# Side-chain replacements in a minibinder against the thioesterase YigI

The starting design is an 88-residue minibinder that lays one face of its β-sheet against a helix and nearby loops of the medium/long-chain acyl-CoA thioesterase YigI. Every structure, gain, loss and unchanged result described here is a computational estimate rather than a measurement.

Target: MDMTELGRQVLASQPFSVKLGAELLRLEDGEAELKLPLTRDLLQQHGYAHGGVVSYLADNALTFAGGSALGPDVLTAEFKINYMKGARGEALLARAHTLNSGRRMAVVQCTVYAIQNSGEEVPCAVAQGTIVTRT

Starting design: RKIVEVDLEYKFTFKYNGKLWALADVYAKDEDGEESLIAHIVIFQDDDGELKASIAIVDYDIDDVTEEELEELAQEFIEDDVLPYLNQ

The two are predicted to dock like this:
Amino acid sequence: MDMTELGRQVLASQPFSVKLGAELLRLEDGEAELKLPLTRDLLQQHGYAHGGVVSYLADNALTFAGGSALGPDVLTAEFKINYMKGARGEALLARAHTLNSGRRMAVVQCTVYAIQNSGEEVPCAVAQGTIVTRT
Amino acid sequence: RKIVEVDLEYKFTFKYNGKLWALADVYAKDEDGEESLIAHIVIFQDDDGELKASIAIVDYDIDDVTEEELEELAQEFIEDDVLPYLNQ
């Protein structure tokens, strides 16, 4: 049993993540990978993933990666996201890693990919944020 | 449904970057014997080496189990399962 299994239990306690169908694929080596199948409910009016869904996945991935460094009681204090292209595919994949951490704060970076039917990962957004302990 | 029993199930303990982490699940049993998961208790070792508990609620509709009761279960988890693991 490991950090990934603990992270899956934590994800299951997030009502919004459960509603959306998010899956934690990995939480190890300072890296978090979250996958989100793209159902019709998550699309904007032109058939791309809604920007709010992309940002949700980036935010949660940053938080999981930062939390593995700081402890389970963390929040995203802020993050910035750049939407580089429209996200279209079978699923989104957010891959985050901690750049630096202290006692109460971690700086984390994330890339969001659109997963194609072929399995190809197409980068669609990048984010960086600050994760803090809730104290 | 009336809750007649609340139990803690130890899941696992591991080390990550030299610090200890542990998980237990809290189940509630109703008067018909049906069990449901109501919370996770996560124990982690902070930078000072102290064991801290984080309680993640899964079932927000359970009114019969108080935050104080969950905190007591978390302390029992530390004392009964996690500290003995550290001392082996």

The binder's Phe12, Phe14, Tyr16 and Trp21 cover the target's N-terminal region, around Met1, Met3 and Leu6. Tyr16 also reaches target Ser68 and hydrogen-bonds to the Gly30 backbone. Binder Trp21, Val42, Phe44 and Ser54 surround the target loop from Gly71 to Asp73, His40 meets target Gln9, and Asp48 forms a salt bridge with target Arg103. Each step is compared with the parent sequence, the best design up to that point.

## 1. Y16S

With Y16S, predicted affinity is lower. On the binder's second strand, tyrosine rests against target Met3 and Ser68 and bonds to the Gly30 backbone. Serine only grazes Met3 and Asp29, suggesting that a hydroxyl needs the ring's reach to be useful here.

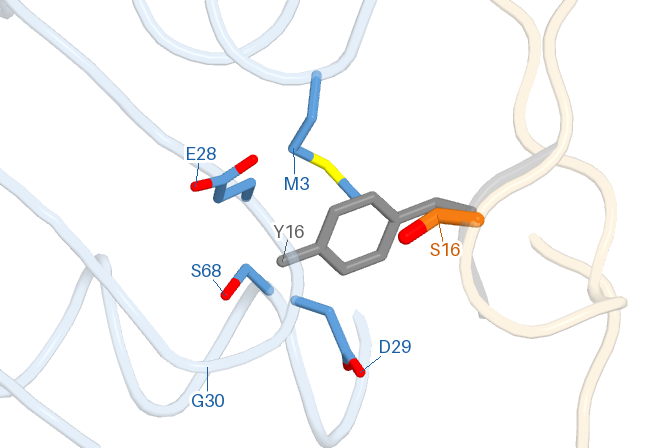
Y16S near target Met3, Gly30 and Ser68, with the old side chain in gray, the new one in orange and target residues in blue. Here and below, any dashes link polar atoms that lie close in one sampled model; the text counts only contacts that most of the models share.

## 2. F12T + Y16E + A56L

F12T + Y16E + A56L comes out behind in the prediction. Thr12 keeps target Met1 but loses Glu5 and Leu6. Glu16 bonds to the target's Asp29 backbone, but gives up Ser68 and Gly30 and brings negative charge close to Glu28. Any benefit from Leu56 meeting target Val10 appears to be outweighed.

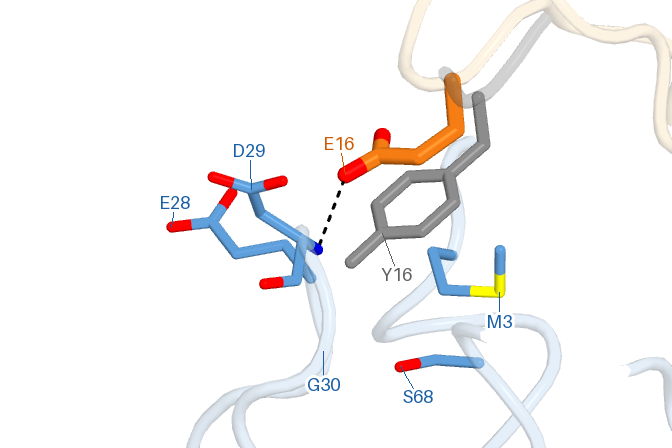
Y16E beside target Met3, Glu28 and Asp29.

## 3. Y16D

Predicted affinity is much lower for Y16D. The variant cannot be placed reliably, so its contacts are unknown. Plausibly, aspartate both removes the ring from target Met3 and repels the acidic Glu28 and Asp29.

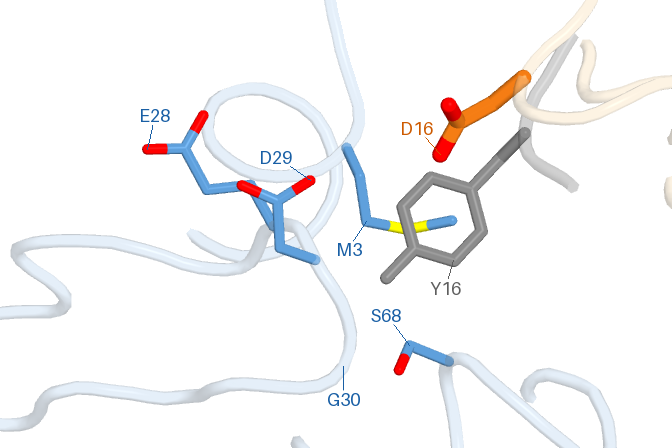
Y16D overlaid on the earlier pose, near target Met3, Glu28 and Asp29.

## 4. D47F

D47F comes out ahead in the prediction and becomes the parent sequence. Aspartate in this binder loop scarcely reaches target Arg103, whereas phenylalanine lies against both Gly102 and Arg103. A flat ring probably suits the exposed glycine backbone and long arginine side chain, while binder Asp48 already supplies a countercharge.

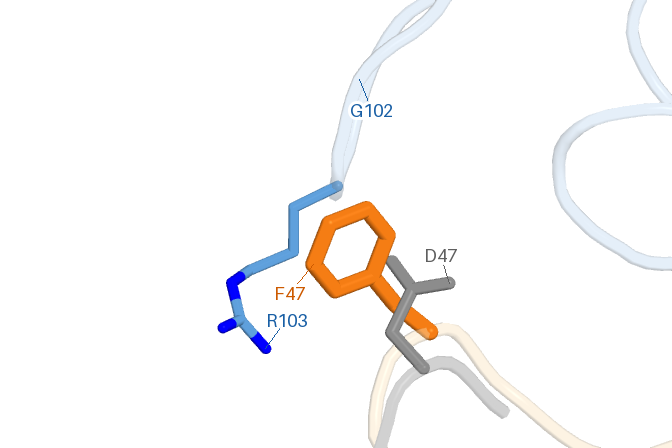
D47F at target Gly102 and Arg103.

## 5. H40L + A56Q

For H40L + A56Q, predicted affinity is higher, and both replacements are carried forward. Leu40, on the fourth strand, keeps the contact with target Gln9. On the fifth, Ala56 only brushes target Ser13, while the longer, polar Gln56 hydrogen-bonds to Asp73. Binder Leu23 also gains target Leu6, although Tyr60 loses Pro15. Neither replacement can be credited alone.

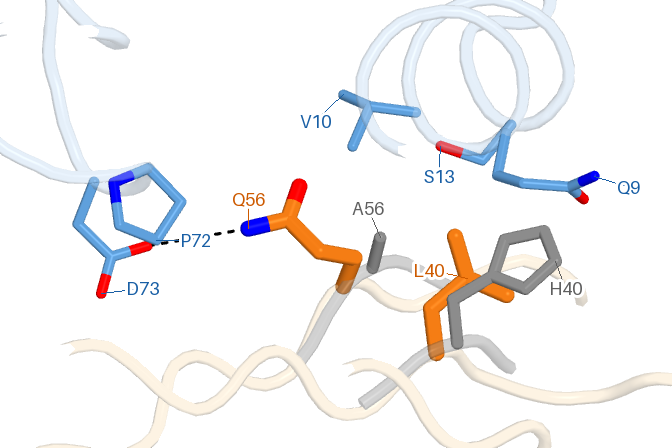
H40L + A56Q among target Gln9, Val10, Ser13 and Asp73.

## 6. Y16H

Y16H falls behind in the prediction. In the current parent sequence, Tyr16 touches target Met3, Glu28 and Ser68 and bonds to the backbone of Asp29 and Gly30. Histidine loses Ser68 and Gly30 while keeping the rest, so its smaller ring seems unable to span the site.

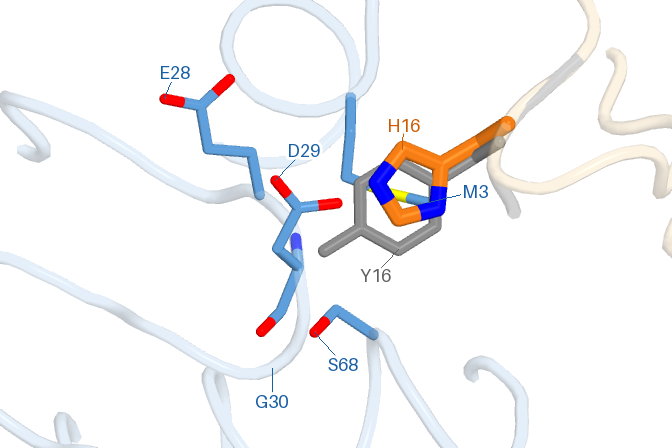
Y16H with target Met3, Glu28, Asp29, Gly30 and Ser68.

## 7. Y16V + F47E

Y16V + F47E gives a much lower predicted affinity. Valine makes only glancing contact with target Met3 and Asp29 and cannot replace tyrosine's hydrogen bonds. Glu47 leaves target Gly102 and hardly meets Arg103, despite their opposite charges. Both sites lose an aromatic surface, and either may contribute.

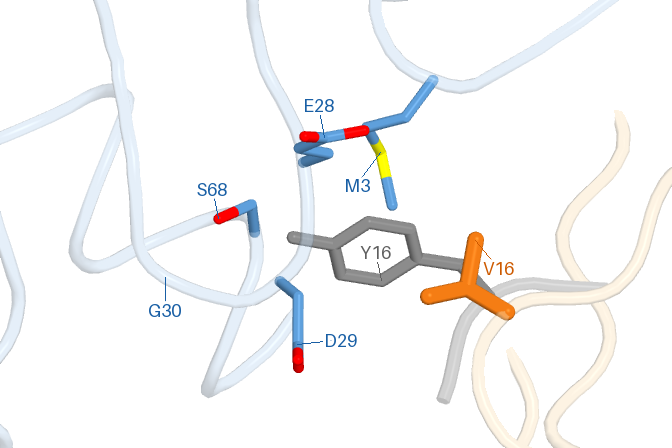
Y16V near target Met3, Asp29 and Ser68.

## 8. Y16I

Y16I comes out far behind in the prediction. Isoleucine touches target Met3 and Asp29 but loses Glu28, Ser68 and the backbone bonds, while binder Leu23 and Val42 lose target Leu6. Hydrophobic bulk alone appears insufficient at position 16.

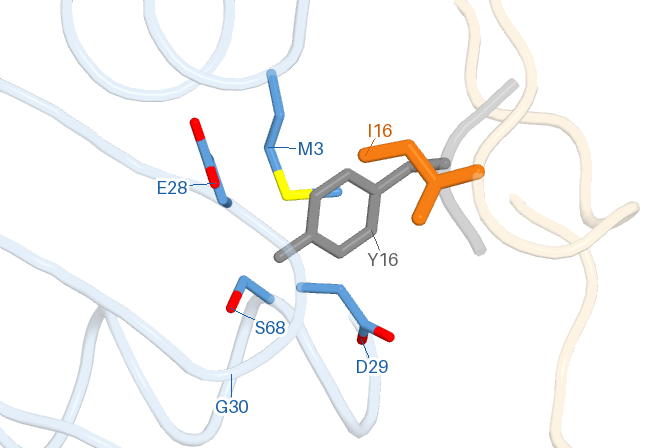
Y16I beside target Met3, Asp29 and Gly30.

## 9. F12Y + W21Y

With F12Y + W21Y, predicted affinity is far lower. Trp21, on the third strand, bridges target Met3 and Leu6 to Ser68, Gly71 and Pro72; Tyr21 retains only Met3 and Leu6. Tyr12 loses target Glu5 and Leu6, and binder Tyr16 slips from Ser68 and Gly30. The broad indole may hold this region together, though the two effects cannot be separated.

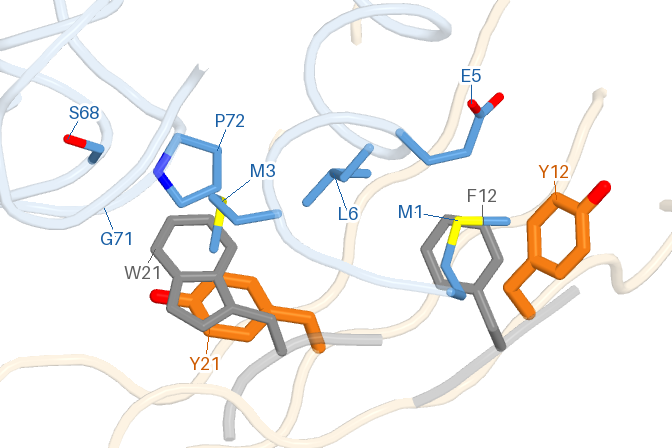
F12Y + W21Y around target Met1, Met3, Leu6, Ser68 and Pro72.

## 10. F44Y

F44Y leaves predicted affinity essentially unchanged and is not kept at this step. Both rings sit against target Gly71 and Pro72, and the added hydroxyl finds no evident partner.

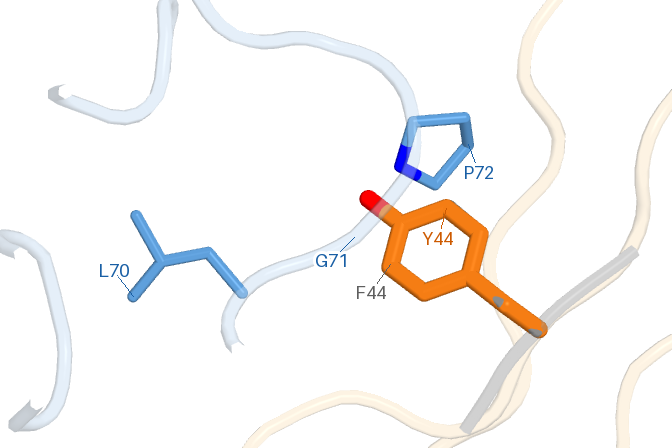
F44Y against target Leu70, Gly71 and Pro72.

## 11. F12Y + Y16F + L40K

The prediction puts F12Y + Y16F + L40K behind the parent sequence. Phe16 preserves the contacts with target Met3, Glu28 and Ser68 but, lacking a hydroxyl, loses the backbone bonds. Tyr12 again keeps only target Met1, and binder Leu23 and Val42 lose Leu6. A hydrogen bond from Lys40 to target Gln9 apparently does not compensate.

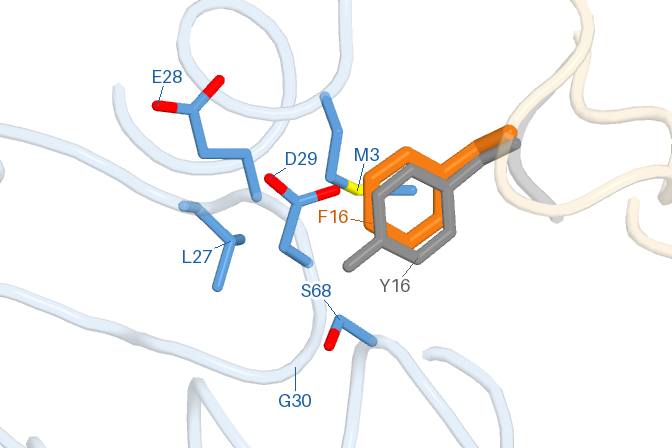
Y16F with target Met3, Glu28, Asp29, Gly30 and Ser68.

## 12. F14E + Y16D + D81E

Predicted affinity is much lower with F14E + Y16D + D81E. No dependable binding arrangement emerges, as with Y16D alone. Glu14 additionally substitutes a charge for the ring that covers target Asp2, Met3 and Leu6. Position 81, in the binder's helix, has no stable target contact in the parent sequence.

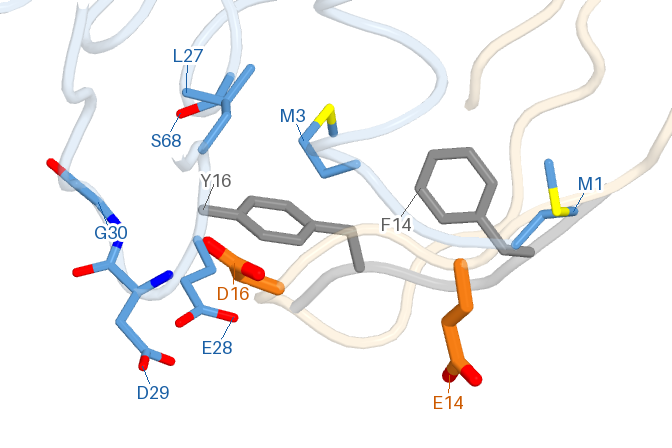
F14E + Y16D overlaid on the earlier pose, near target Met3, Glu28 and Asp29.

## 13. F14M + S54N + I57K

F14M + S54N + I57K ends up far behind in the prediction. Met14 touches the same residues as phenylalanine, and Lys57, like isoleucine, only skims target Ser13. Asn54 stays beside target Pro72 and Asp73 but loses serine's hydrogen bond, and binder Leu23 and Val42 lose target Leu6. With Gln56 gaining contacts on the target helix, these shifts do not fully explain so large a drop.

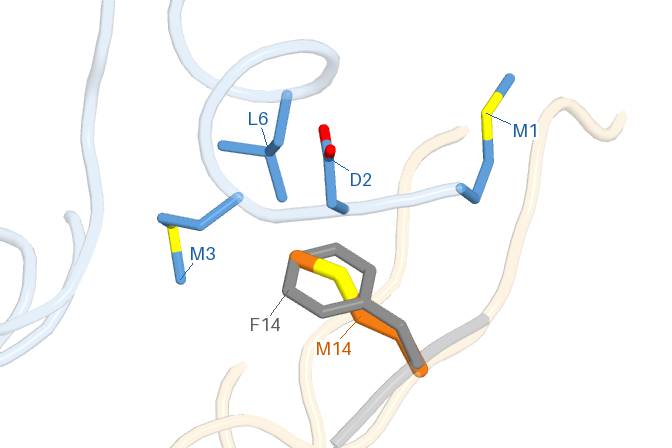
F14M against target Asp2, Met3 and Leu6.

## 14. D25Q + F44Y + Y85F

D25Q + F44Y + Y85F has higher predicted affinity and becomes the parent sequence. On the third strand, Asp25 has no lasting target contact, whereas Gln25 hydrogen-bonds to target Gln9. Binder Leu40 gains target Val10, while Val42 loses Leu6. Since F44Y alone is neutral and position 85 stays off the interface, the longer amide at 25 is a plausible but unproven source of the gain.

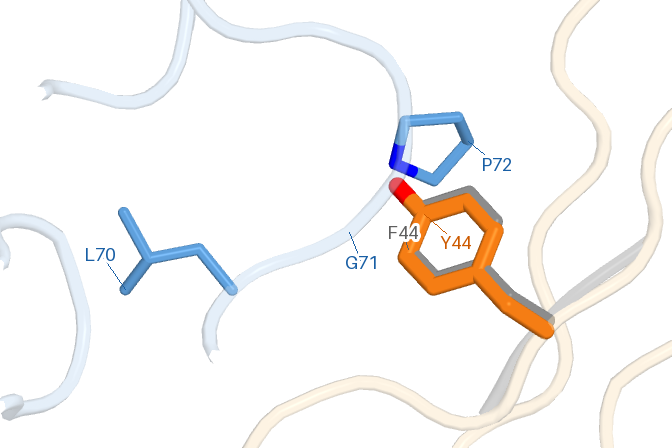
F44Y beside target Leu70, Gly71 and Pro72.

## 15. L40R + V42E + F47L

For L40R + V42E + F47L, predicted affinity is far lower. The modelled placement is too uncertain to interpret. In the parent sequence, Leu40 covers target Gln9, Val10 and Ser13, and Val42 meets Pro72, so charges may be costly to bury there. Leu47 also removes the ring beside target Arg103.

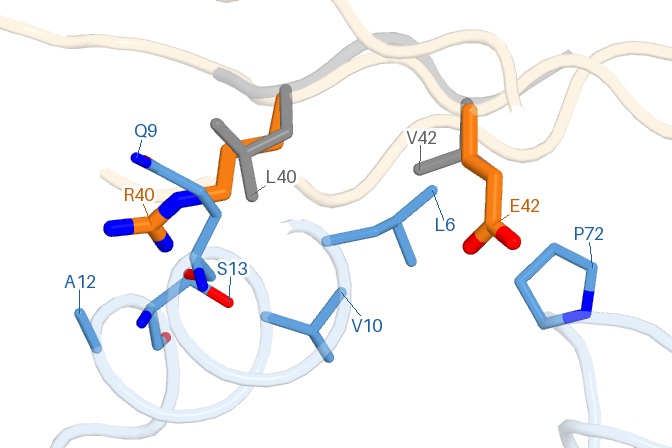
L40R + V42E overlaid on the earlier pose, near target Gln9, Val10, Ser13 and Pro72.

## 16. F14Y + Y16R + Q56L

F14Y + Y16R + Q56L trails by a wide margin in the prediction. Arg16 forms salt bridges with target Glu28 and Asp29 but abandons Met3, Ser68 and the backbone bonds. Tyr14 loses target Leu6. Leu56 meets target Val10, which Gln56 only brushes, but binder Ser54 loses its bond to Asp73. Complementary charge seems unable to offset these combined losses.

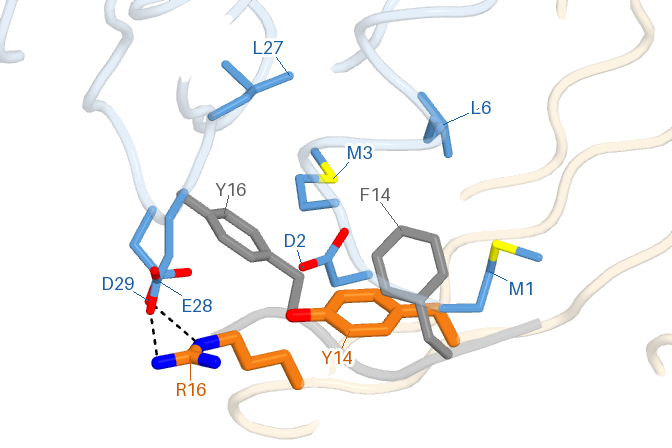
F14Y + Y16R near target Met3, Leu6, Glu28 and Asp29.

## The resulting design

The best design is that of step 14, carrying D25Q + H40L + F44Y + D47F + A56Q + Y85F. Its predicted affinity is far higher than that of the start, and its interface is modelled with confidence, although the Gln56 bond to target Asp73 does not persist.

Final design: RKIVEVDLEYKFTFKYNGKLWALAQVYAKDEDGEESLIALIVIYQDFDGELKASIQIVDYDIDDVTEEELEELAQEFIEDDVLPFLNQ

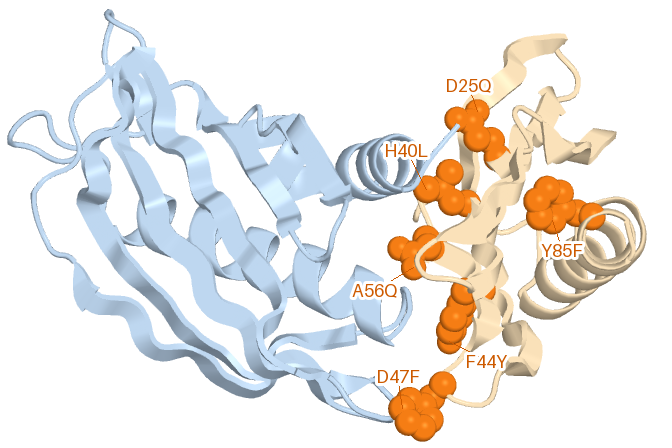
The final complex, with the target in pale blue, the binder in pale orange and side chains that differ from the start as orange spheres.

## What YigI asks of a binder

The predictions favor an aromatic cluster over the target's Met1, Met3 and Leu6. The clearest preference is for binder Tyr16, whose ring reaches target Ser68 while its hydroxyl can bond to the backbone at Asp29 and Gly30. Phe12, Phe14 and Trp21 also appear worth keeping, although they are varied only in combination.

Elsewhere, the favored binder has Phe47 and Asp48 against target Arg103, phenylalanine or tyrosine at 44 over the Gly71–Pro72 loop, and Ser54 bonded to Asp73. Nonpolar Leu23, Leu40 and Val42 line the sheet, with the Gln25 amide meeting target Gln9. The predictions argue against smaller, aliphatic or charged residues at 16 and, less directly, against charges at 14, 40 and 42 or loss of the ring at 47.